The binder covered a mixed surface on its target, an ASCH domain-containing protein from Lactobacillales, where helices, strands and loops presented hydrophobic side chains among many acidic ones. The effects below came from structure prediction, as did the structures, and may not reflect real binding.

Target: MNQVEFYIKKFKNEHPEYTNKDIQAFAFGGGEAMASELARLVVMGEKCGTTSLYQLYKLENVEIPEVDDMSVVLDGRGNPTSIIKNTVVEVLKFKDITEHHARTEGEGDKTLDYWRNAHITFFTEAYKGRQDIKFDWESLVVFETFKVIYE

Starting minibinder, the first parent: NEERLRWARENYPGARATFELKDGTVLKGVRLLSFDEETRRFTVKRKNEPPIEVAEDDIADVRPFPRYQ

Co-folded model of the target and the binder:
């Protein structure tokens, strides 16, 4: 049993109402240092949202996230740091992300300008060379709002 | 690519990726369940299908599902 499986088991032992809940693990993108910093911001209560590209779910045959989905947040070295639970899921255009969304996501100086620049950089680099992915201001994103339920 | 294979070995359980196999097969959006160091085989799960094993030596490329910022 690896450390993430043990972490989930420990959580379920302490919270038996979730015994049958499917809980997945992920690290935030952008490399080891960024994944660790974003995981830290989640634990500190500063990061309460995340953004992904809507078209990727269809292209990769992955279901879009839903309210009440639960995940283990990993740091950049694969260590479990917390469990989060989705409270809101929105699908909207990249250009329609608001100052409130940027503050909820909680990265950098928490401004919309920072949010826009960070996500343009992230999506551009993540999908560089993908002819089947088009990213622009009209692109749909999935914005998940979540809370930490276990540390 | 050894770097991408190392990522795959390190990011289970539950991480998602697309595996491109040397024979041209594409396993889109699989969940990484485990990696066996002795056999050098991944166990992965596709949506609505039972888990399957994939030998590391059969893999041409791994693309992480970079869902989150």
């Amino acid at each position: 049993m690896n450390q993430v499986e043990f972490y989930i088991k420990k959580f379920k032992n302490e919270h038996p109402e979730y015994t049958n809940k499917d809980i997945q693990a992920f690290a935030f993108g952008g490399g080891e240092a960024m994944a660790s910093e974003l995981a830290r911001l989640v634990v500190m209560g500063e990061k309460c949202g995340t953004t992904s590209l809507y078209q990727l779910y269809k292209l990769e045959n992955v279901e879009i996230p839903e309210v009440d989905d639960m995940s283990v947040v990993l740091d950049g070295r694969g260590n479990p740091t917390s469990i989060i639970k989705n409270t809101v899921v929105e699908v909207l255009k990249f250009k329609d992300i608001t100052e409130h969304h940027a503050r909820t996501e909680g990265e950098g100086d928490k401004t919309l300008d920072y949010w826009r620049n960070a996500h343009i950089t992230f999506f551009t680099e993540a999908y560089k060379g993908r002819q089947d992915i088009k990213f622009d201001w009209e692109s749909l994103v999935v914005f998940e709002t979540f809370k930490v339920i276990y540390e | 690519n050894e770097e991408r294979l190392r990522w795959a070995r390190e990011n289970y359980p539950g991480a998602r990726a697309t595996f491109e196999l040397k024979d041209g097969t594409v396993l889109k959006g699989v969940r990484l369940l485990s990696f066996d160091e002795e056999t050098r085989r991944f166990t992965v799960k596709r949506k609505n299908e039972p888990p399957i094993e994939v030998a590391e030596d059969d893999i041409a490329d791994v693309r992480p599902f970079p869902r989150y910022q």

Mutations always refer to the binder, and each trial was compared with its parent, the best design up to then.

Trial 1 combined R63E and Y68H. R63 had formed a salt bridge with target E60 while lying near the like-charged target R130, and Y68 had rested against target F26, F28, T50 and E144. In silico, the pair left affinity about the same, and the parent stayed. H68 kept most of the packing, while E63 made no lasting contact. Losing an attraction and a repulsion together may have evened out.

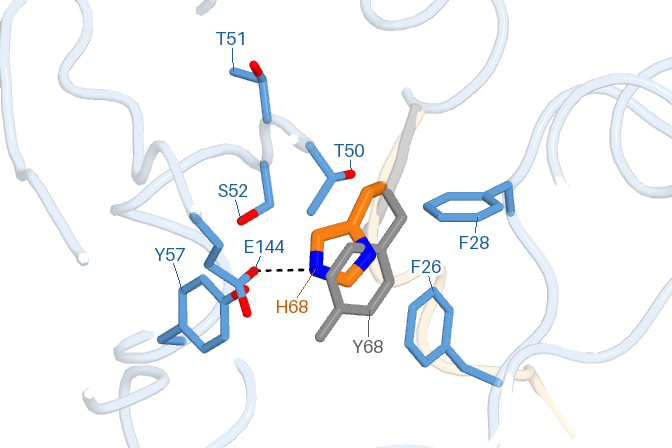
Y68H near target F26, F28 and T50, with the old side chain in gray, the new in orange and target residues in blue. Each close-up shows one of several predicted models, with close polar atoms joined by dashes; the text follows the consensus of the predictions, so the two can differ.

Trial 2 made K28A and K47P. Binder K28 had touched target E60 and hydrogen-bonded to the target's L59 backbone, and binder K47 had lain against target E63. The pair seemed unfavorable to predicted binding and was dropped. No reliable pose emerged, possibly because two positive charges had been removed beside an acidic surface.

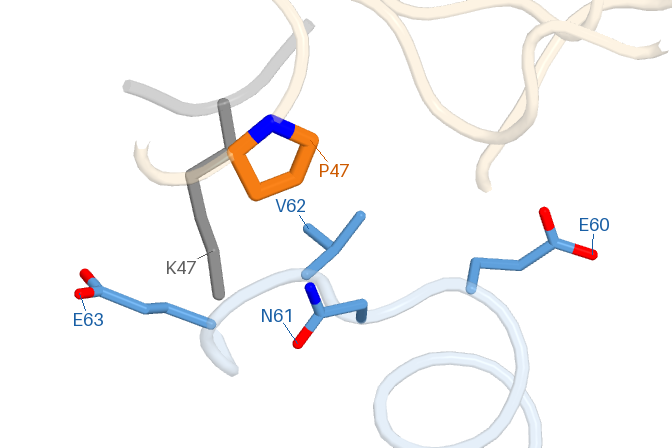
K47P beside target E60, N61, V62 and E63.

Trial 3 brought T18H, K47R, F65K and R67N. On the target, T18 had hydrogen-bonded to E60, the lysine had touched E63, F65 had covered L56, Y57, E60 and V62, and R67 had paired with E144. With these acquired, the complex was expected to be less stable. The pose was uncertain, though lysine was plausibly a poor substitute for phenylalanine on a largely hydrophobic patch.

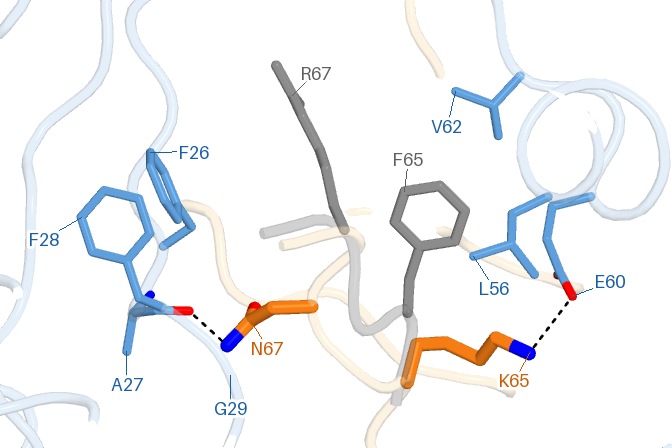
R67N and F65K near target F26, L56, E60 and V62.

Trial 4 tested K28E, K47L and Y68V, replacing the lysines at target E60 and E63 and the tyrosine against target F26 and F28. Here predicted binding got worse. The binder could not be placed with confidence. A glutamate facing target E60 might have been repelled.

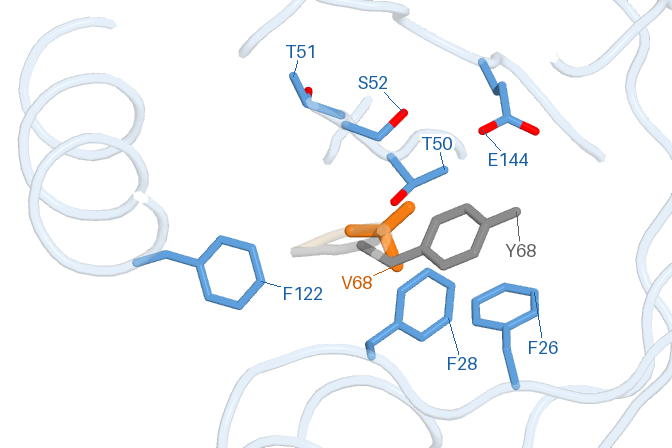
Y68V near target F26, F28 and T50.

Trial 5 introduced Y12K, P66R, R67L and Q69L. On the target, Y12 had grazed N2, P66 had met Y127, R67 had bridged to E144, and Q69 had touched F122 and bonded through its backbone to K47, T50 and T51. With these, the modelled hold was essentially unchanged, so the parent remained. L67 lost the salt bridge, but L69 nestled among target M34, A118, H119 and F122, perhaps compensating.

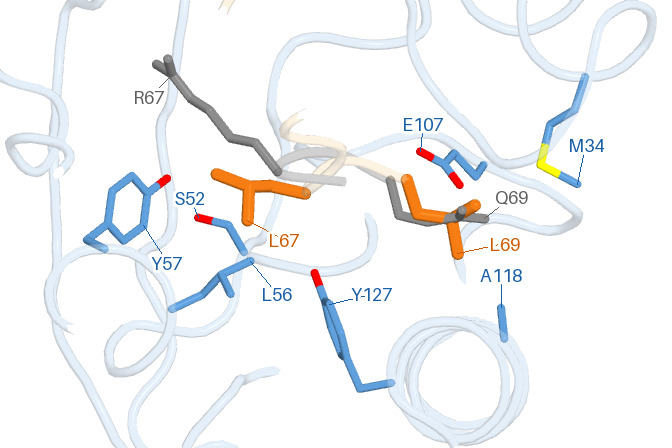
Q69L and R67L near target M34, Y57, A118 and Y127.

Trial 6 comprised Y12S, T18H, G29R and R67I. Y12 had brushed target N2, T18 and the backbone of binder G29 had bonded to target E60, and R67 had paired with target E144. In silico, the set lowered affinity. No dependable pose resulted. Arginine may have crowded the close backbone approach that glycine allowed.

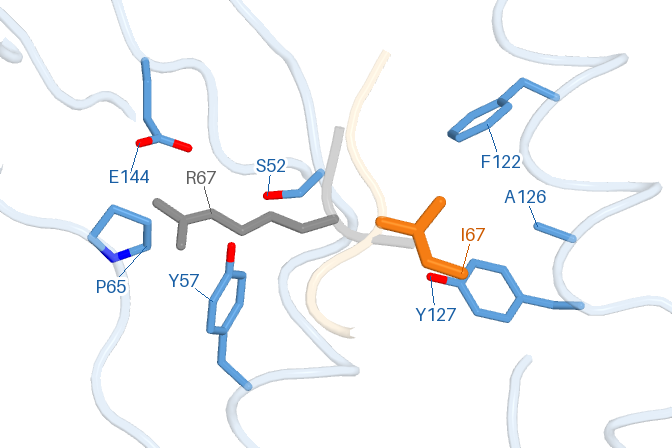
R67I near target Y57, Y127 and E144.

Trial 7 paired Y68G with Q69H, replacing the ring against target F26 and F28 and the glutamine against target F122. Together they seemed favorable to predicted binding, and this design became the parent. G68 kept the backbone bond to target G29. H69 settled among target M34, L38, H119 and F122 and hydrogen-bonded to target E107. Histidine probably suited a pocket with both hydrophobic and polar walls, and glycine may have helped the tail bend into it.

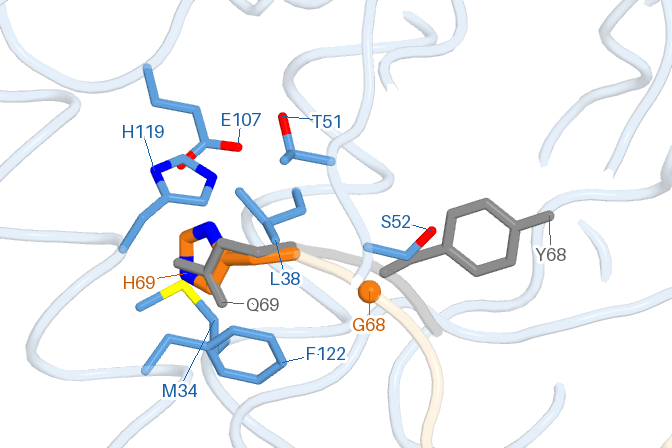
Q69H and Y68G near target M34, L38, E107, H119 and F122.

Trial 8 made Y12R, R46Q, P66D and H69Y. Y12 had touched target N2 and E5, R46 had lacked a steady partner, P66 had leaned on target L56 and Y127, and H69 had filled the pocket. The resulting complex was predicted to be about as stable as before, and the parent was kept. Y69 lost the hydrogen bond to target E107 but packed against it, suggesting room for a larger ring.

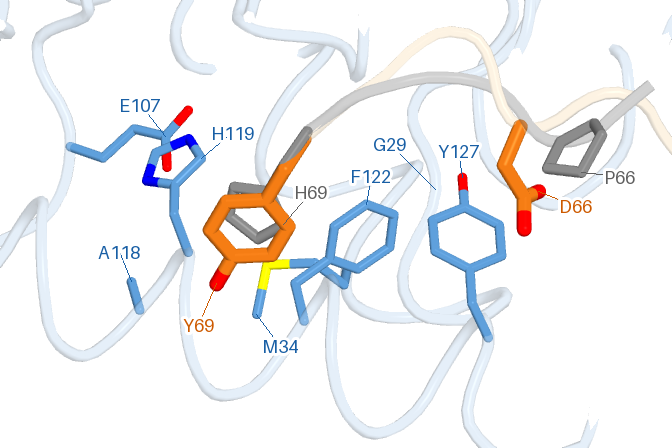
H69Y and P66D near target M34, E107, F122 and Y127.

Trial 9 combined P13F, A15M, R16Y and L32Y. On the target, P13 had touched V4 and E5, A15 had skimmed A25, and R16 had skimmed Q24 and V62, while L32 had no regular partner. For this set, computed binding got better, and all four were carried forward. F13 covered target N2, V4 and E5, M15 reached target A25, F26 and L74, and Y16 lay on target Q24 and V62. Binder G14 gained a backbone bond to target A25. The larger side chains probably filled gaps along this edge.

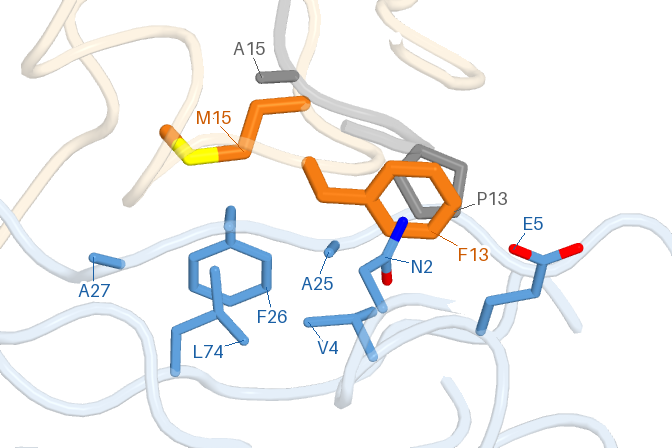
P13F and A15M near target V4, E5, A25, F26 and L74.

Trial 10 tested Y32L and K47S. Y32 had no lasting contact, whereas the lysine had formed a salt bridge with target E63. With both mutations, the predicted hold loosened, and they were discarded. L32 stayed clear of the target and S47 scarcely reached target E63, so the lost charge pairing was a likely contributor.

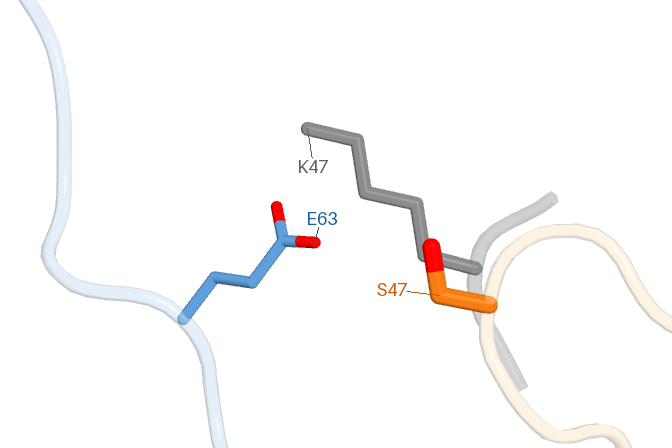
K47S beside target E63.

Trial 11 introduced N1M, E10D and K47R. Only the lysine had held a steady contact, with target E63. In silico, the trio lowered affinity, and the parent stood. R47 preserved the salt bridge and D10 added a backbone bond to target N2, so the contacts did not explain the decline.

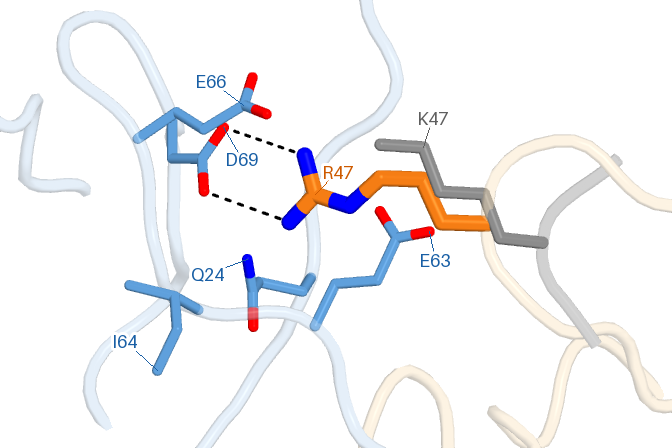
K47R near target E63, E66 and D69.

Trial 12 made G14V, M15F and H69K. G14 had bonded to the target's A25 backbone, M15 had lain on target A25, F26 and L74, and H69 had occupied the pocket. The set seemed highly unfavorable to predicted binding. V14 lost the backbone bond, and F15 touched only target Q24. K69 formed a salt bridge with target E107 but no longer met target L38. Branched valine may have pushed the binder's strand away.

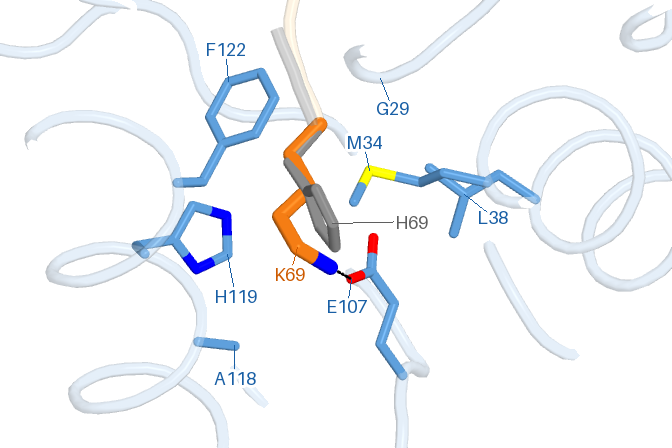
H69K among target M34, L38, E107 and F122.

Trial 13 combined E10D, L33V and K47R. E10 had no steady partner, L33 had grazed target N2, and the lysine had paired with target E63. With these acquired, the complex was expected to be much more stable, and it became the parent. R47 now formed salt bridges with target E66 and D69 and a backbone bond to target E63. Binder K45 paired with target D22, and Y16 hydrogen-bonded to target E63, although M15 left target A25 and F26. Trial 11 had shared E10D and K47R, so the gain apparently depended on having L33V, lacking N1M, or both. V33 made no lasting contact and could have acted indirectly.

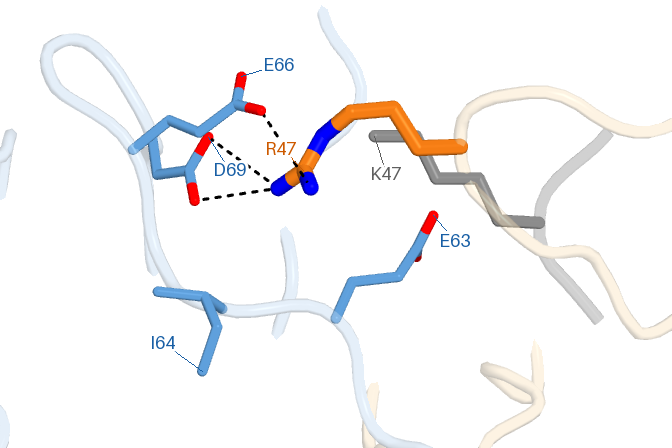
K47R near target E63, I64, E66 and D69.

Trial 14 brought D10R, R31K and K45Y. D10 had brushed target N2, R31 and K45 had both bridged to target D22, and R31 had also lain on target Q24. Here predicted binding got much worse. K31 kept its salt bridge but lost the packing, and Y45 hardly reached target D22. Weaker pairing with that aspartate probably contributed.

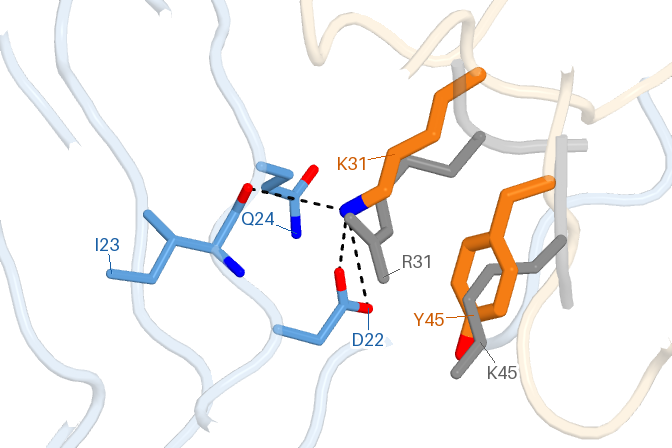
R31K and K45Y near target D22, I23 and Q24.

Trial 15 tested R31A, Y32V, G68K and H69I. On the target, R31 had paired with D22, Y32 had grazed N2, G68 had bonded to G29 and S52, and H69 had hydrogen-bonded to E107. With these, the modelled hold loosened greatly. The binder shifted, and although K68 paired with target E144, the links from positions 31 and 69 to target D22 and E107 disappeared. Neither alanine nor isoleucine could supply such polar contacts, which may have added to the loss.

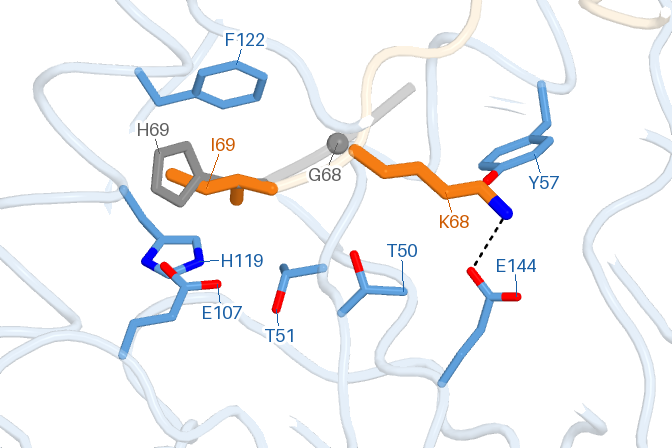
H69I and G68K near target E107, H119, F122 and E144.

Trial 16 paired Y32K with F65Y. Y32 had just reached target N2, and F65 had covered target L56, Y57, E60 and V62. In silico, affinity fell sharply. Y65 hydrogen-bonded to target E60 and R130 in a shifted pose, and binder F13 lost its packing. The added hydroxyl may have drawn the ring off its patch, though Y32K could also have been responsible.

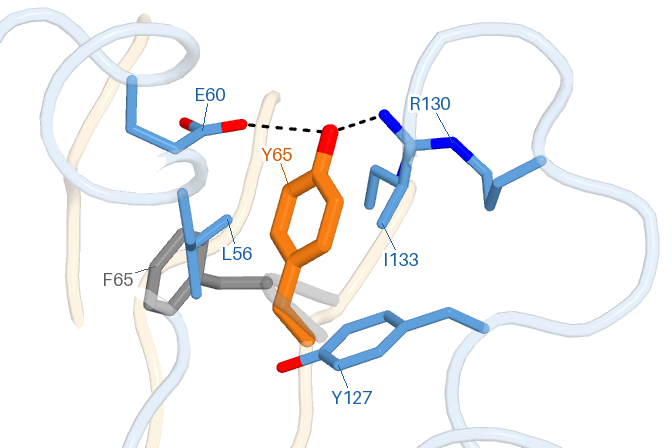
F65Y near target L56, E60, Y127 and R130, with the old binder laid onto the new pose.

Trial 17 made K45R, R47V and N48I. Binder K45 had paired with target D22, R47 had paired with target E66 and D69, and N48 had skimmed target E63. The set seemed strongly unfavorable to predicted binding. The binder moved, bringing V47 onto target A25 and I48 onto target E5. Those salt bridges were gone, suggesting that they had helped orient it.

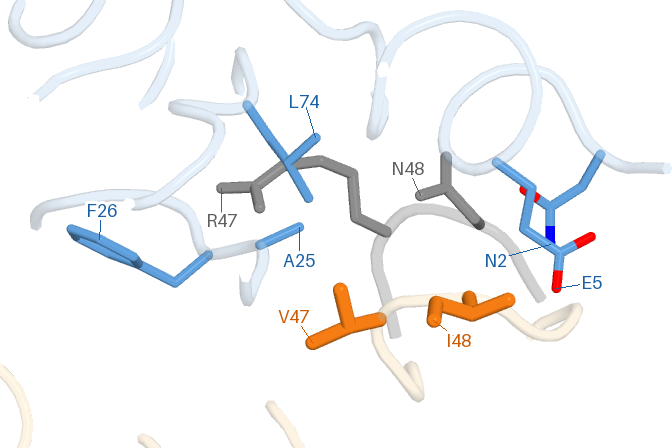
R47V and N48I near target N2, E5 and A25, with the old binder laid onto the new pose.

The best design came from trial 13 and carried E10D, P13F, A15M, R16Y, L32Y, L33V, K47R, Y68G and Q69H. It had a confidently modelled interface and was predicted to bind far better than the start.

Final sequence: NEERLRWARDNYFGMYATFELKDGTVLKGVRYVSFDEETRRFTVKRRNEPPIEVAEDDIADVRPFPRGH

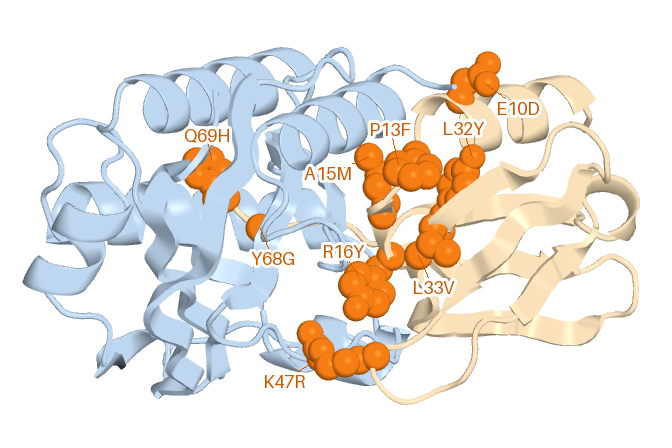
The final complex, with the target in pale blue, the binder in pale orange and side chains differing from the start as orange spheres.

Since mutations always came in groups, preferences at single positions were inferences. The predictions favored a binder tail with phenylalanine at 65 on target L56, Y57 and V62, arginine at 67 by target E144, glycine at 68, and histidine at 69 in the pocket of target M34, L38, E107 and F122. Leucine and tyrosine at 69 appeared tolerable.

They also favored aromatic rings at binder 13 and 16, against target V4 and V62, and glycines at 14 and 29, where the backbones met. Positive side chains suited the acidic rim, with binder K28 by target E60, R31 and K45 by target D22, and R47, in a design carrying V33, by target E66 and D69. The changes to avoid, on these predictions, were removing those charges on the rim, adding bulk at binder 14 or 29, and putting polar groups at 65.